Engineering an antibody Fv against a bacterial sulfur carrier protein

The target is the sulfur carrier subunit of molybdopterin synthase from a Calditrichota bacterium. Proteins of this family supply sulfur for the synthesis of the molybdenum cofactor.

Target sequence: MKVKVLFFALGRELVGAEELEMTLPEGAKAAMLIERINEQYPRFRELPSYMIAVNMVFADSGTVLTSGDEVAIIPPVSGG

The site spans several strands, their neighboring loops and one helix position. Its nonpolar residues include Leu6, Phe8, Met51, Ala53 and Ile74 on the strands and Met56, Val57, Phe58 and Val77 in the loops. Its polar and charged residues include Lys4, Arg12, Glu19, Asn55, Asp60 and Glu70.

Starting design: VH: EVQLVESGGGLVQPKGSLKLSCAASGFTFSDYPMNWVRQAPGKGLEWVARIRAKRRNYVTYYADSVKDRFTISRDDSQSMLYLQMNNLKTEDTAMYYCVRDLPIYWGQGTSVTVSS VL: DIQMTQSPASLSASVGETVTITCRASGNIDKQLAWFQQKQGKSPQLLVYNADRLFDGVPSRFSGSGSGTQYSLKINSLQPEDFGSYYCQHTDEKLWTFGGGTKLEIK

Binder residues are marked HC for the heavy chain or LC for the light chain, and unmarked residues belong to the target. Numbering runs sequentially along each chain and follows no antibody convention. Every structure and binding outcome described here is a computational prediction, not a measurement. Each trial makes one or more replacements in the current lead, the best design up to that point, and is compared with it.

Trial 1 makes HC D31R/L102E, reversing a charge in CDR-H1 and adding one in CDR-H3. The starting design cannot be placed reliably on the target, so the old residues have no assignable contacts. The variant ranks lower and is dropped. Its placement is also uncertain, which leaves no structural explanation.

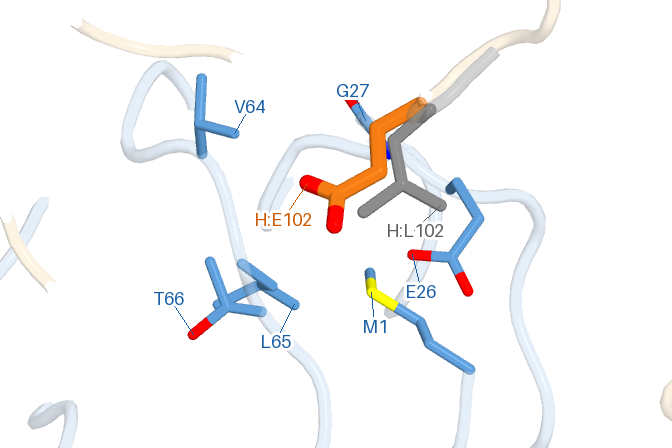
HC L102E is shown near target Val64, Leu65 and Thr66, with the old binder laid onto the new pose, the old side chain in gray, the new one in orange and target residues in blue. Each close-up shows one of several predicted models, with close polar atoms joined by dashes; some don't hold up in repeat predictions, and the text doesn't count them.

Trial 2 combines HC R55Y in CDR-H2 with LC Y49F/N50F, where the framework meets CDR-L2. Again the old residues have no known partners. This variant is predicted to bind worse and is set aside. The new aromatic side chains produce no dependable binding mode from which to read a cause.

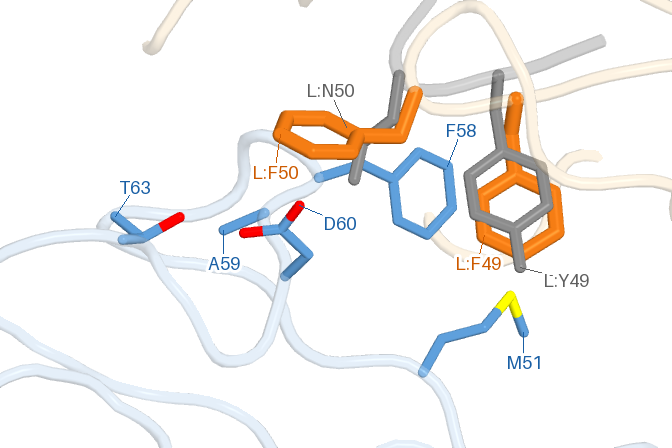
LC Y49F/N50F is shown with target Met51, Phe58, Ala59, Asp60 and Thr63.

Trial 3, HC R55A/R100V, exchanges arginines in CDR-H2 and CDR-H3, neither with defined contacts, for small nonpolar residues. By the model, the result is less likely to bind, and the starting design remains the current lead. The complex is still too uncertain to interpret.

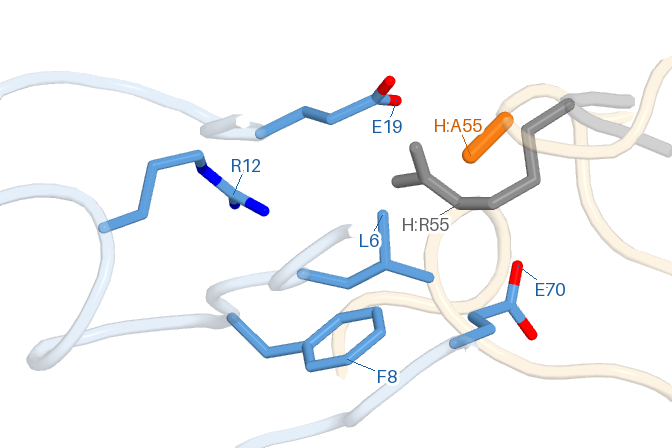
HC R55A is shown with target Leu6, Phe8, Arg12, Glu19 and Glu70.

Trial 4 makes the single replacement HC D101G in CDR-H3, where the aspartate has no established partner. Predicted affinity increases, and the variant becomes the current lead. The Fv now takes a definite position on the target, although HC Gly101 itself only grazes Met56. The benefit is therefore probably indirect. Glycine may let the loop adopt a better shape, or removing the carboxylate may avoid the cost of burying a charge beside a nonpolar surface.

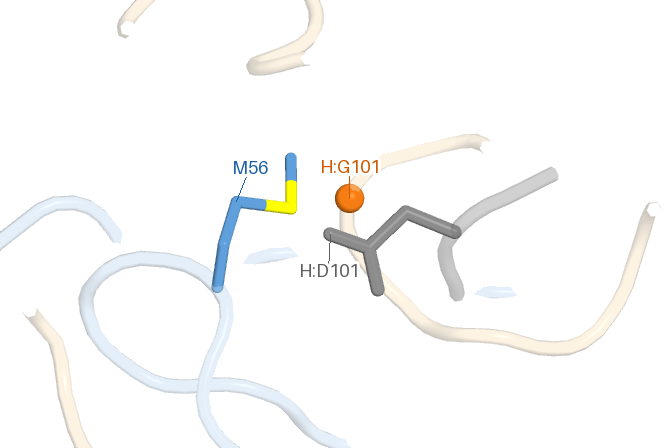
HC D101G is shown beside target Met56.

Trial 5 tests HC D31Q/R55Y. In the current lead, HC Asp31 forms a salt bridge with Arg12, while HC Arg55 lies against Leu6 and pairs with Glu70. The variant ranks lower and is not kept. HC Gln31 rests on Phe8 and hydrogen bonds to Arg12, and HC Tyr55 still touches Leu6 and Glu70, but the salt bridges are gone. Neutral contacts seem to be a poor substitute for charge pairing here, though the trial cannot divide the loss between the replacements.

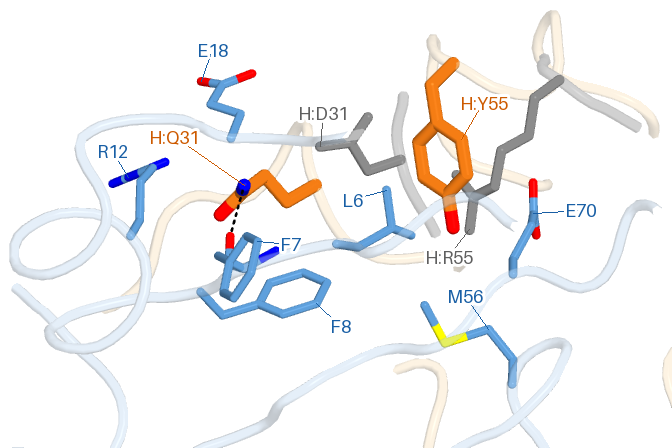
HC D31Q/R55Y is shown with target residues including Leu6, Phe8, Arg12 and Glu70.

Trial 6 makes LC D92N in CDR-L3, at an aspartate that only brushes Val57. Predicted binding is essentially unchanged, and the current lead stays. The asparagine makes the same marginal contact, and elsewhere LC Phe55 loses its packing against Met51. The charge at LC position 92 appears to matter little.

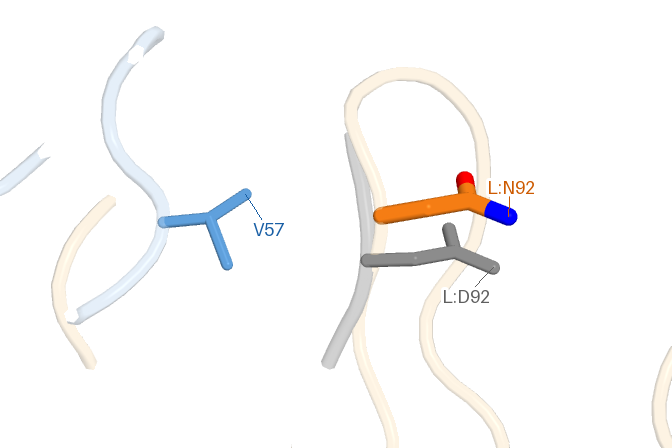
LC D92N is shown beside target Val57.

Trial 7 pairs HC Y32F in CDR-H1 with LC R53N in CDR-L2. HC Tyr32 sits against Phe8, whereas LC Arg53 has no consistent contact with the target. The pair is predicted to boost binding and is carried forward. HC Phe32 keeps Phe8 and also reaches Met56, and LC Asn53 hydrogen bonds to Asp60. A ring without a hydroxyl plausibly suits these nonpolar neighbors, and a short amide may meet Asp60 more readily than a long, mobile arginine. Either replacement could account for the gain.

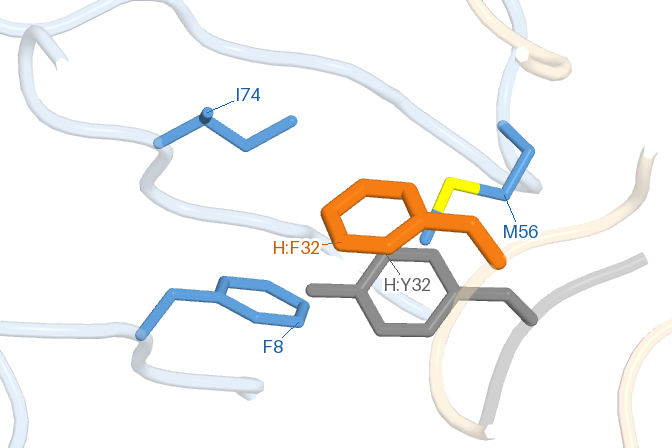
HC Y32F is shown with target Phe8, Met56 and Ile74.

Trial 8 makes HC L102E alone. This CDR-H3 leucine is nestled among Ala53, Met56, Val57 and Phe58. Predicted affinity decreases sharply, so the leucine stays. With glutamate, the Fv no longer has a reliable position on the target. The likely reason is that a carboxylate entering this hydrophobic patch must shed its water and finds no positive partner in return.

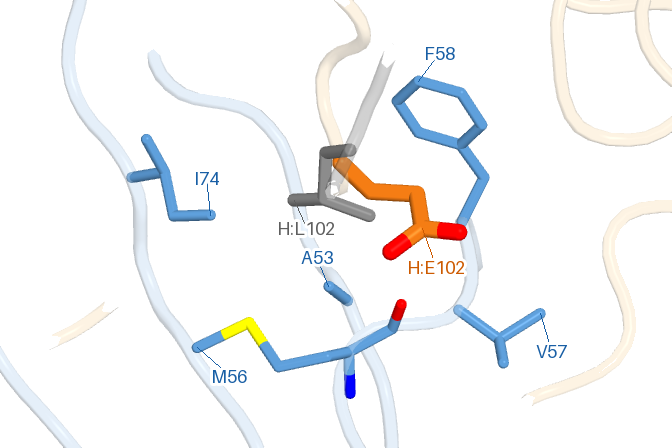
HC L102E is shown among target Ala53, Met56, Val57, Phe58 and Ile74, with the variant laid onto the earlier design's pose.

Trial 9 combines HC R52Q/P103Y with LC T91V. HC Arg52 makes no lasting target contact, HC Pro103 lies against Phe58, and LC Thr91 just reaches Val57. The variant ranks far lower and is discarded. It has no well-defined binding mode, so the cause cannot be traced. Exchanging a rigid proline for a bulky tyrosine could disturb CDR-H3 in this setting, but that replacement is not tested alone.

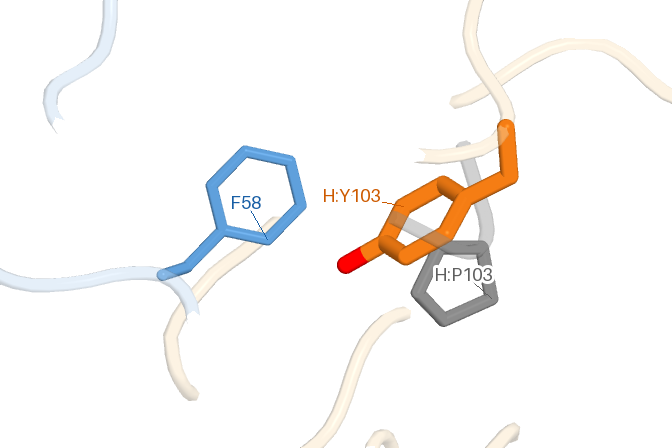
HC P103Y is shown beside target Phe58.

Trial 10 makes HC D31L/L102M/P103S. HC Asp31 touches Phe8 and pairs with Arg12, HC Leu102 occupies the hydrophobic patch, and HC Pro103 contacts Phe58. The set is predicted to diminish binding and is not adopted. HC Leu31 only skims Phe8 and Met56, HC Met102 stays in the patch but trades Val57 for Ile74, and HC Ser103 has no stable contact. Elsewhere, HC Thr28 and HC Arg56 gain hydrogen bonds to Glu18 and Asn55 respectively, HC Arg55 gains packing with Glu70, and LC Asn53 loses its bond to Asp60. The gains apparently fail to offset the losses, which include the Arg12 salt bridge, as in trial 5.

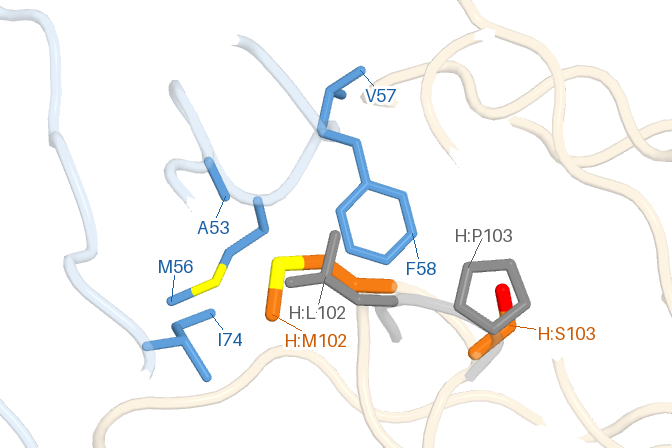
HC L102M/P103S is shown with target Ala53, Met56, Val57, Phe58 and Ile74.

Trial 11 joins HC P103Y/I104E to LC T91V. HC Pro103 and HC Ile104 both contact Phe58, the isoleucine also touches Met51, and LC Thr91 grazes Val57. This variant is predicted to bind better and becomes the current lead. HC Tyr103 lies against Phe58 and hydrogen bonds to its backbone, HC Glu104 keeps Phe58 but not Met51, and LC Val91 settles against Val57, a natural partner for a nonpolar side chain. HC Leu102 extends to Ile74. LC Asn50 gives up its packing with Phe58 and its bond to the Ala59 backbone, and takes over the Asp60 hydrogen bond from LC Asn53.

The same tyrosine and valine appear in trial 9, so their value evidently depends on the accompanying replacements. One possibility is that removing the branched isoleucine lets CDR-H3 accommodate the tyrosine next to it.

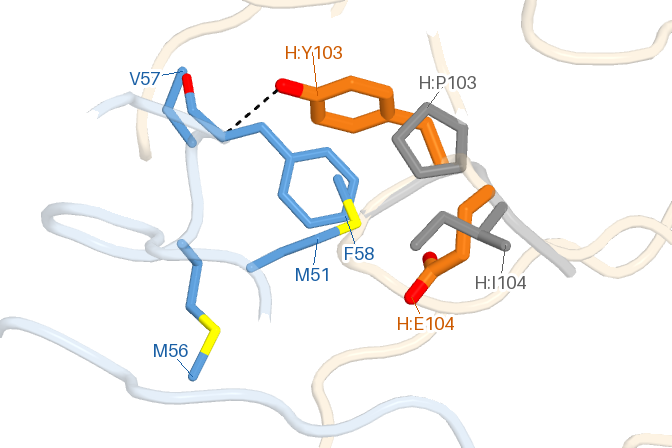
HC P103Y/I104E is shown with target Met51, Met56, Val57 and Phe58.

Trial 12 combines HC R100Y with LC F55E/E93L. HC Arg100 has glancing contact with Ile74 and Val77, LC Phe55 rests on Met51, and LC Glu93 lies against Asn55. By the model, the variant is much less likely to bind, and it is dropped. No trustworthy complex remains to inspect. Placing a charge against methionine and a hydrocarbon against asparagine would mismatch both surfaces, but any of the three replacements could be responsible.

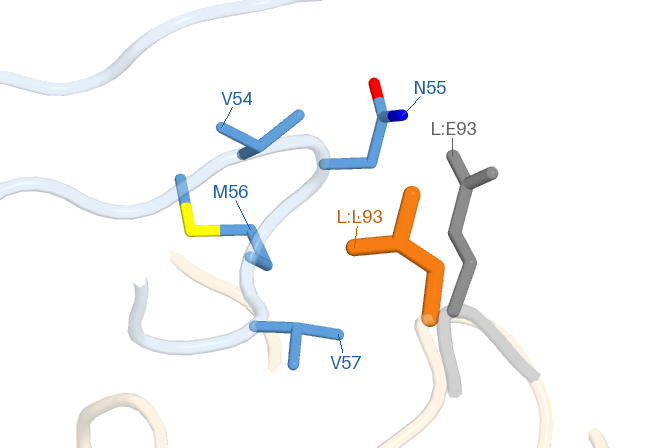
LC E93L is shown near target Val54, Asn55, Met56 and Val57, with the variant laid onto the earlier design's pose.

Trial 13 makes HC R55H alone. The arginine lies across Leu6 and forms salt bridges with Glu19 and Glu70, while sitting close to the like charge of Lys4. Predicted affinity decreases, and the arginine is retained. HC His55 keeps only the Leu6 contact. Shorter and mostly uncharged, histidine presumably cannot serve the glutamates, and any relief of repulsion from Lys4 does not compensate. This agrees with the result for tyrosine in trial 5.

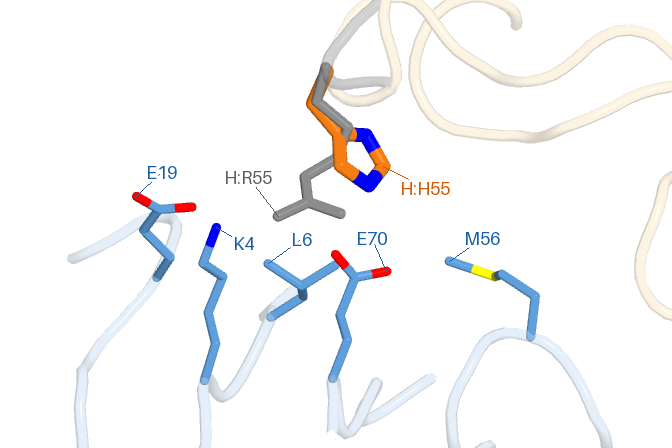
HC R55H is shown with target Lys4, Leu6, Glu19, Met56 and Glu70.

Trial 14 makes HC R52Q/E104D with LC D30G. HC Glu104 touches Phe58, while neither HC Arg52 nor LC Asp30 contacts the target consistently. The variant ranks higher, and all three replacements are carried forward. HC Asp104 stays against Phe58, and HC Gln52 and LC Gly30 acquire no steady partners. Elsewhere, HC Phe32 gains Ile74 and LC Glu93 hydrogen bonds to Asn55, while HC Leu102 loses Ala53 and Ile74 and HC Tyr103 loses its bond to the Phe58 backbone. These mixed shifts do not clearly explain the gain. The current lead now contains every replacement from trial 9, so a poor result for a combination need not rule out its members.

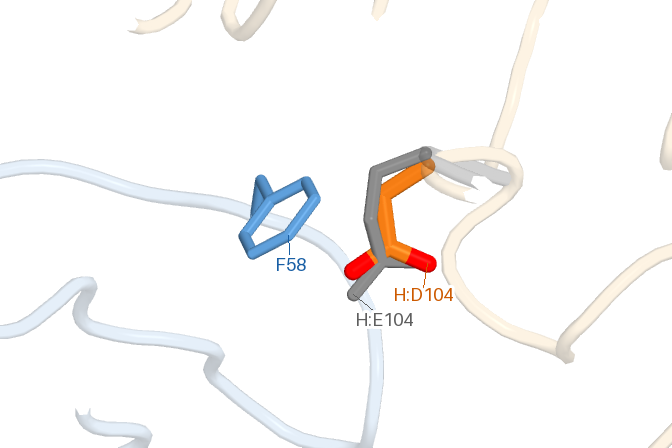
HC E104D is shown beside target Phe58.

Trial 15 tests LC Y49F/D52N. The framework residue LC Tyr49 lies against Met51 and Phe58, and LC Asp52 sits near the like charge of Asp60. The variant ranks about level with the current lead, which is kept. LC Phe49 preserves the ring contacts, and LC Asn52 only brushes Asp60. Unless their effects cancel, neither the hydroxyl nor the apparent repulsion seems to count for much.

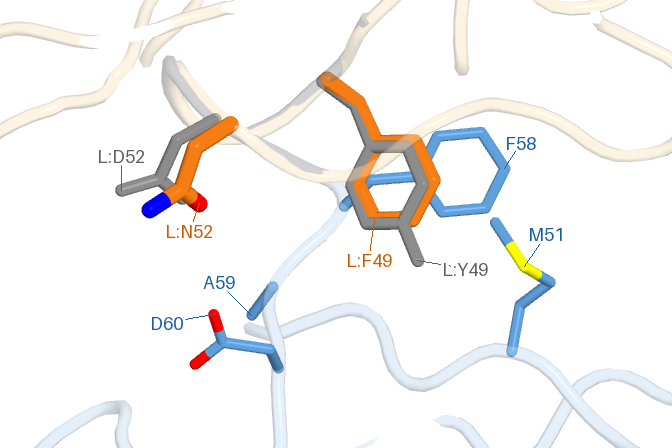
LC Y49F/D52N is shown with target Met51, Phe58, Ala59 and Asp60.

The best design overall is the one from trial 14, carrying HC Y32F/R52Q/D101G/P103Y/I104D and LC D30G/R53N/T91V. It ranks far higher than the starting design, and its interface is predicted with confidence.

Final design: VH: EVQLVESGGGLVQPKGSLKLSCAASGFTFSDFPMNWVRQAPGKGLEWVARIQAKRRNYVTYYADSVKDRFTISRDDSQSMLYLQMNNLKTEDTAMYYCVRGLYDYWGQGTSVTVSS VL: DIQMTQSPASLSASVGETVTITCRASGNIGKQLAWFQQKQGKSPQLLVYNADNLFDGVPSRFSGSGSGTQYSLKINSLQPEDFGSYYCQHVDEKLWTFGGGTKLEIK

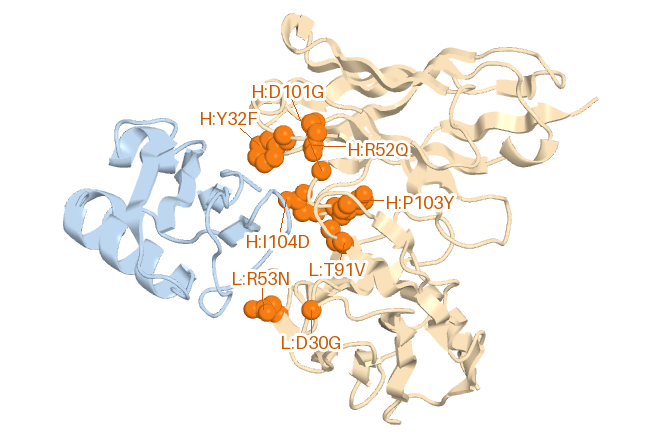
The whole final complex is shown with the target in pale blue, the binder in pale orange and the side chains that differ from the start as orange spheres.

Against this target, the predictions favor a hydrophobic center bordered by matched charges. At the center, a nonpolar side chain at HC position 102, here leucine, covers Met56, Val57 and Phe58. Aromatic rings extend that surface, with HC Phe32 on Phe8 and Ile74, LC Tyr49 on Met51 and Phe58, and LC Phe55 on Met51. HC Pro33, LC Leu46 and LC Val91 add further nonpolar packing. In CDR-H3, glycine is favored over aspartate at HC position 101, and tyrosine at HC position 103 appears in higher-ranking designs only beside an acidic residue at HC position 104.

At the border, the predictions favor an acid at HC position 31 for Arg12 and an arginine at HC position 55 for Glu19 and Glu70. In the modelled complex, HC Arg56 also pairs with Glu70, and the polar side chains of LC Asn50 and LC Glu93 hydrogen bond to Asp60 and Asn55 respectively. The predictions argue against putting a charge into the patch held by HC Leu102, trading the border salt bridges for neutral contacts, and assuming that a replacement will behave the same way once its neighbors change.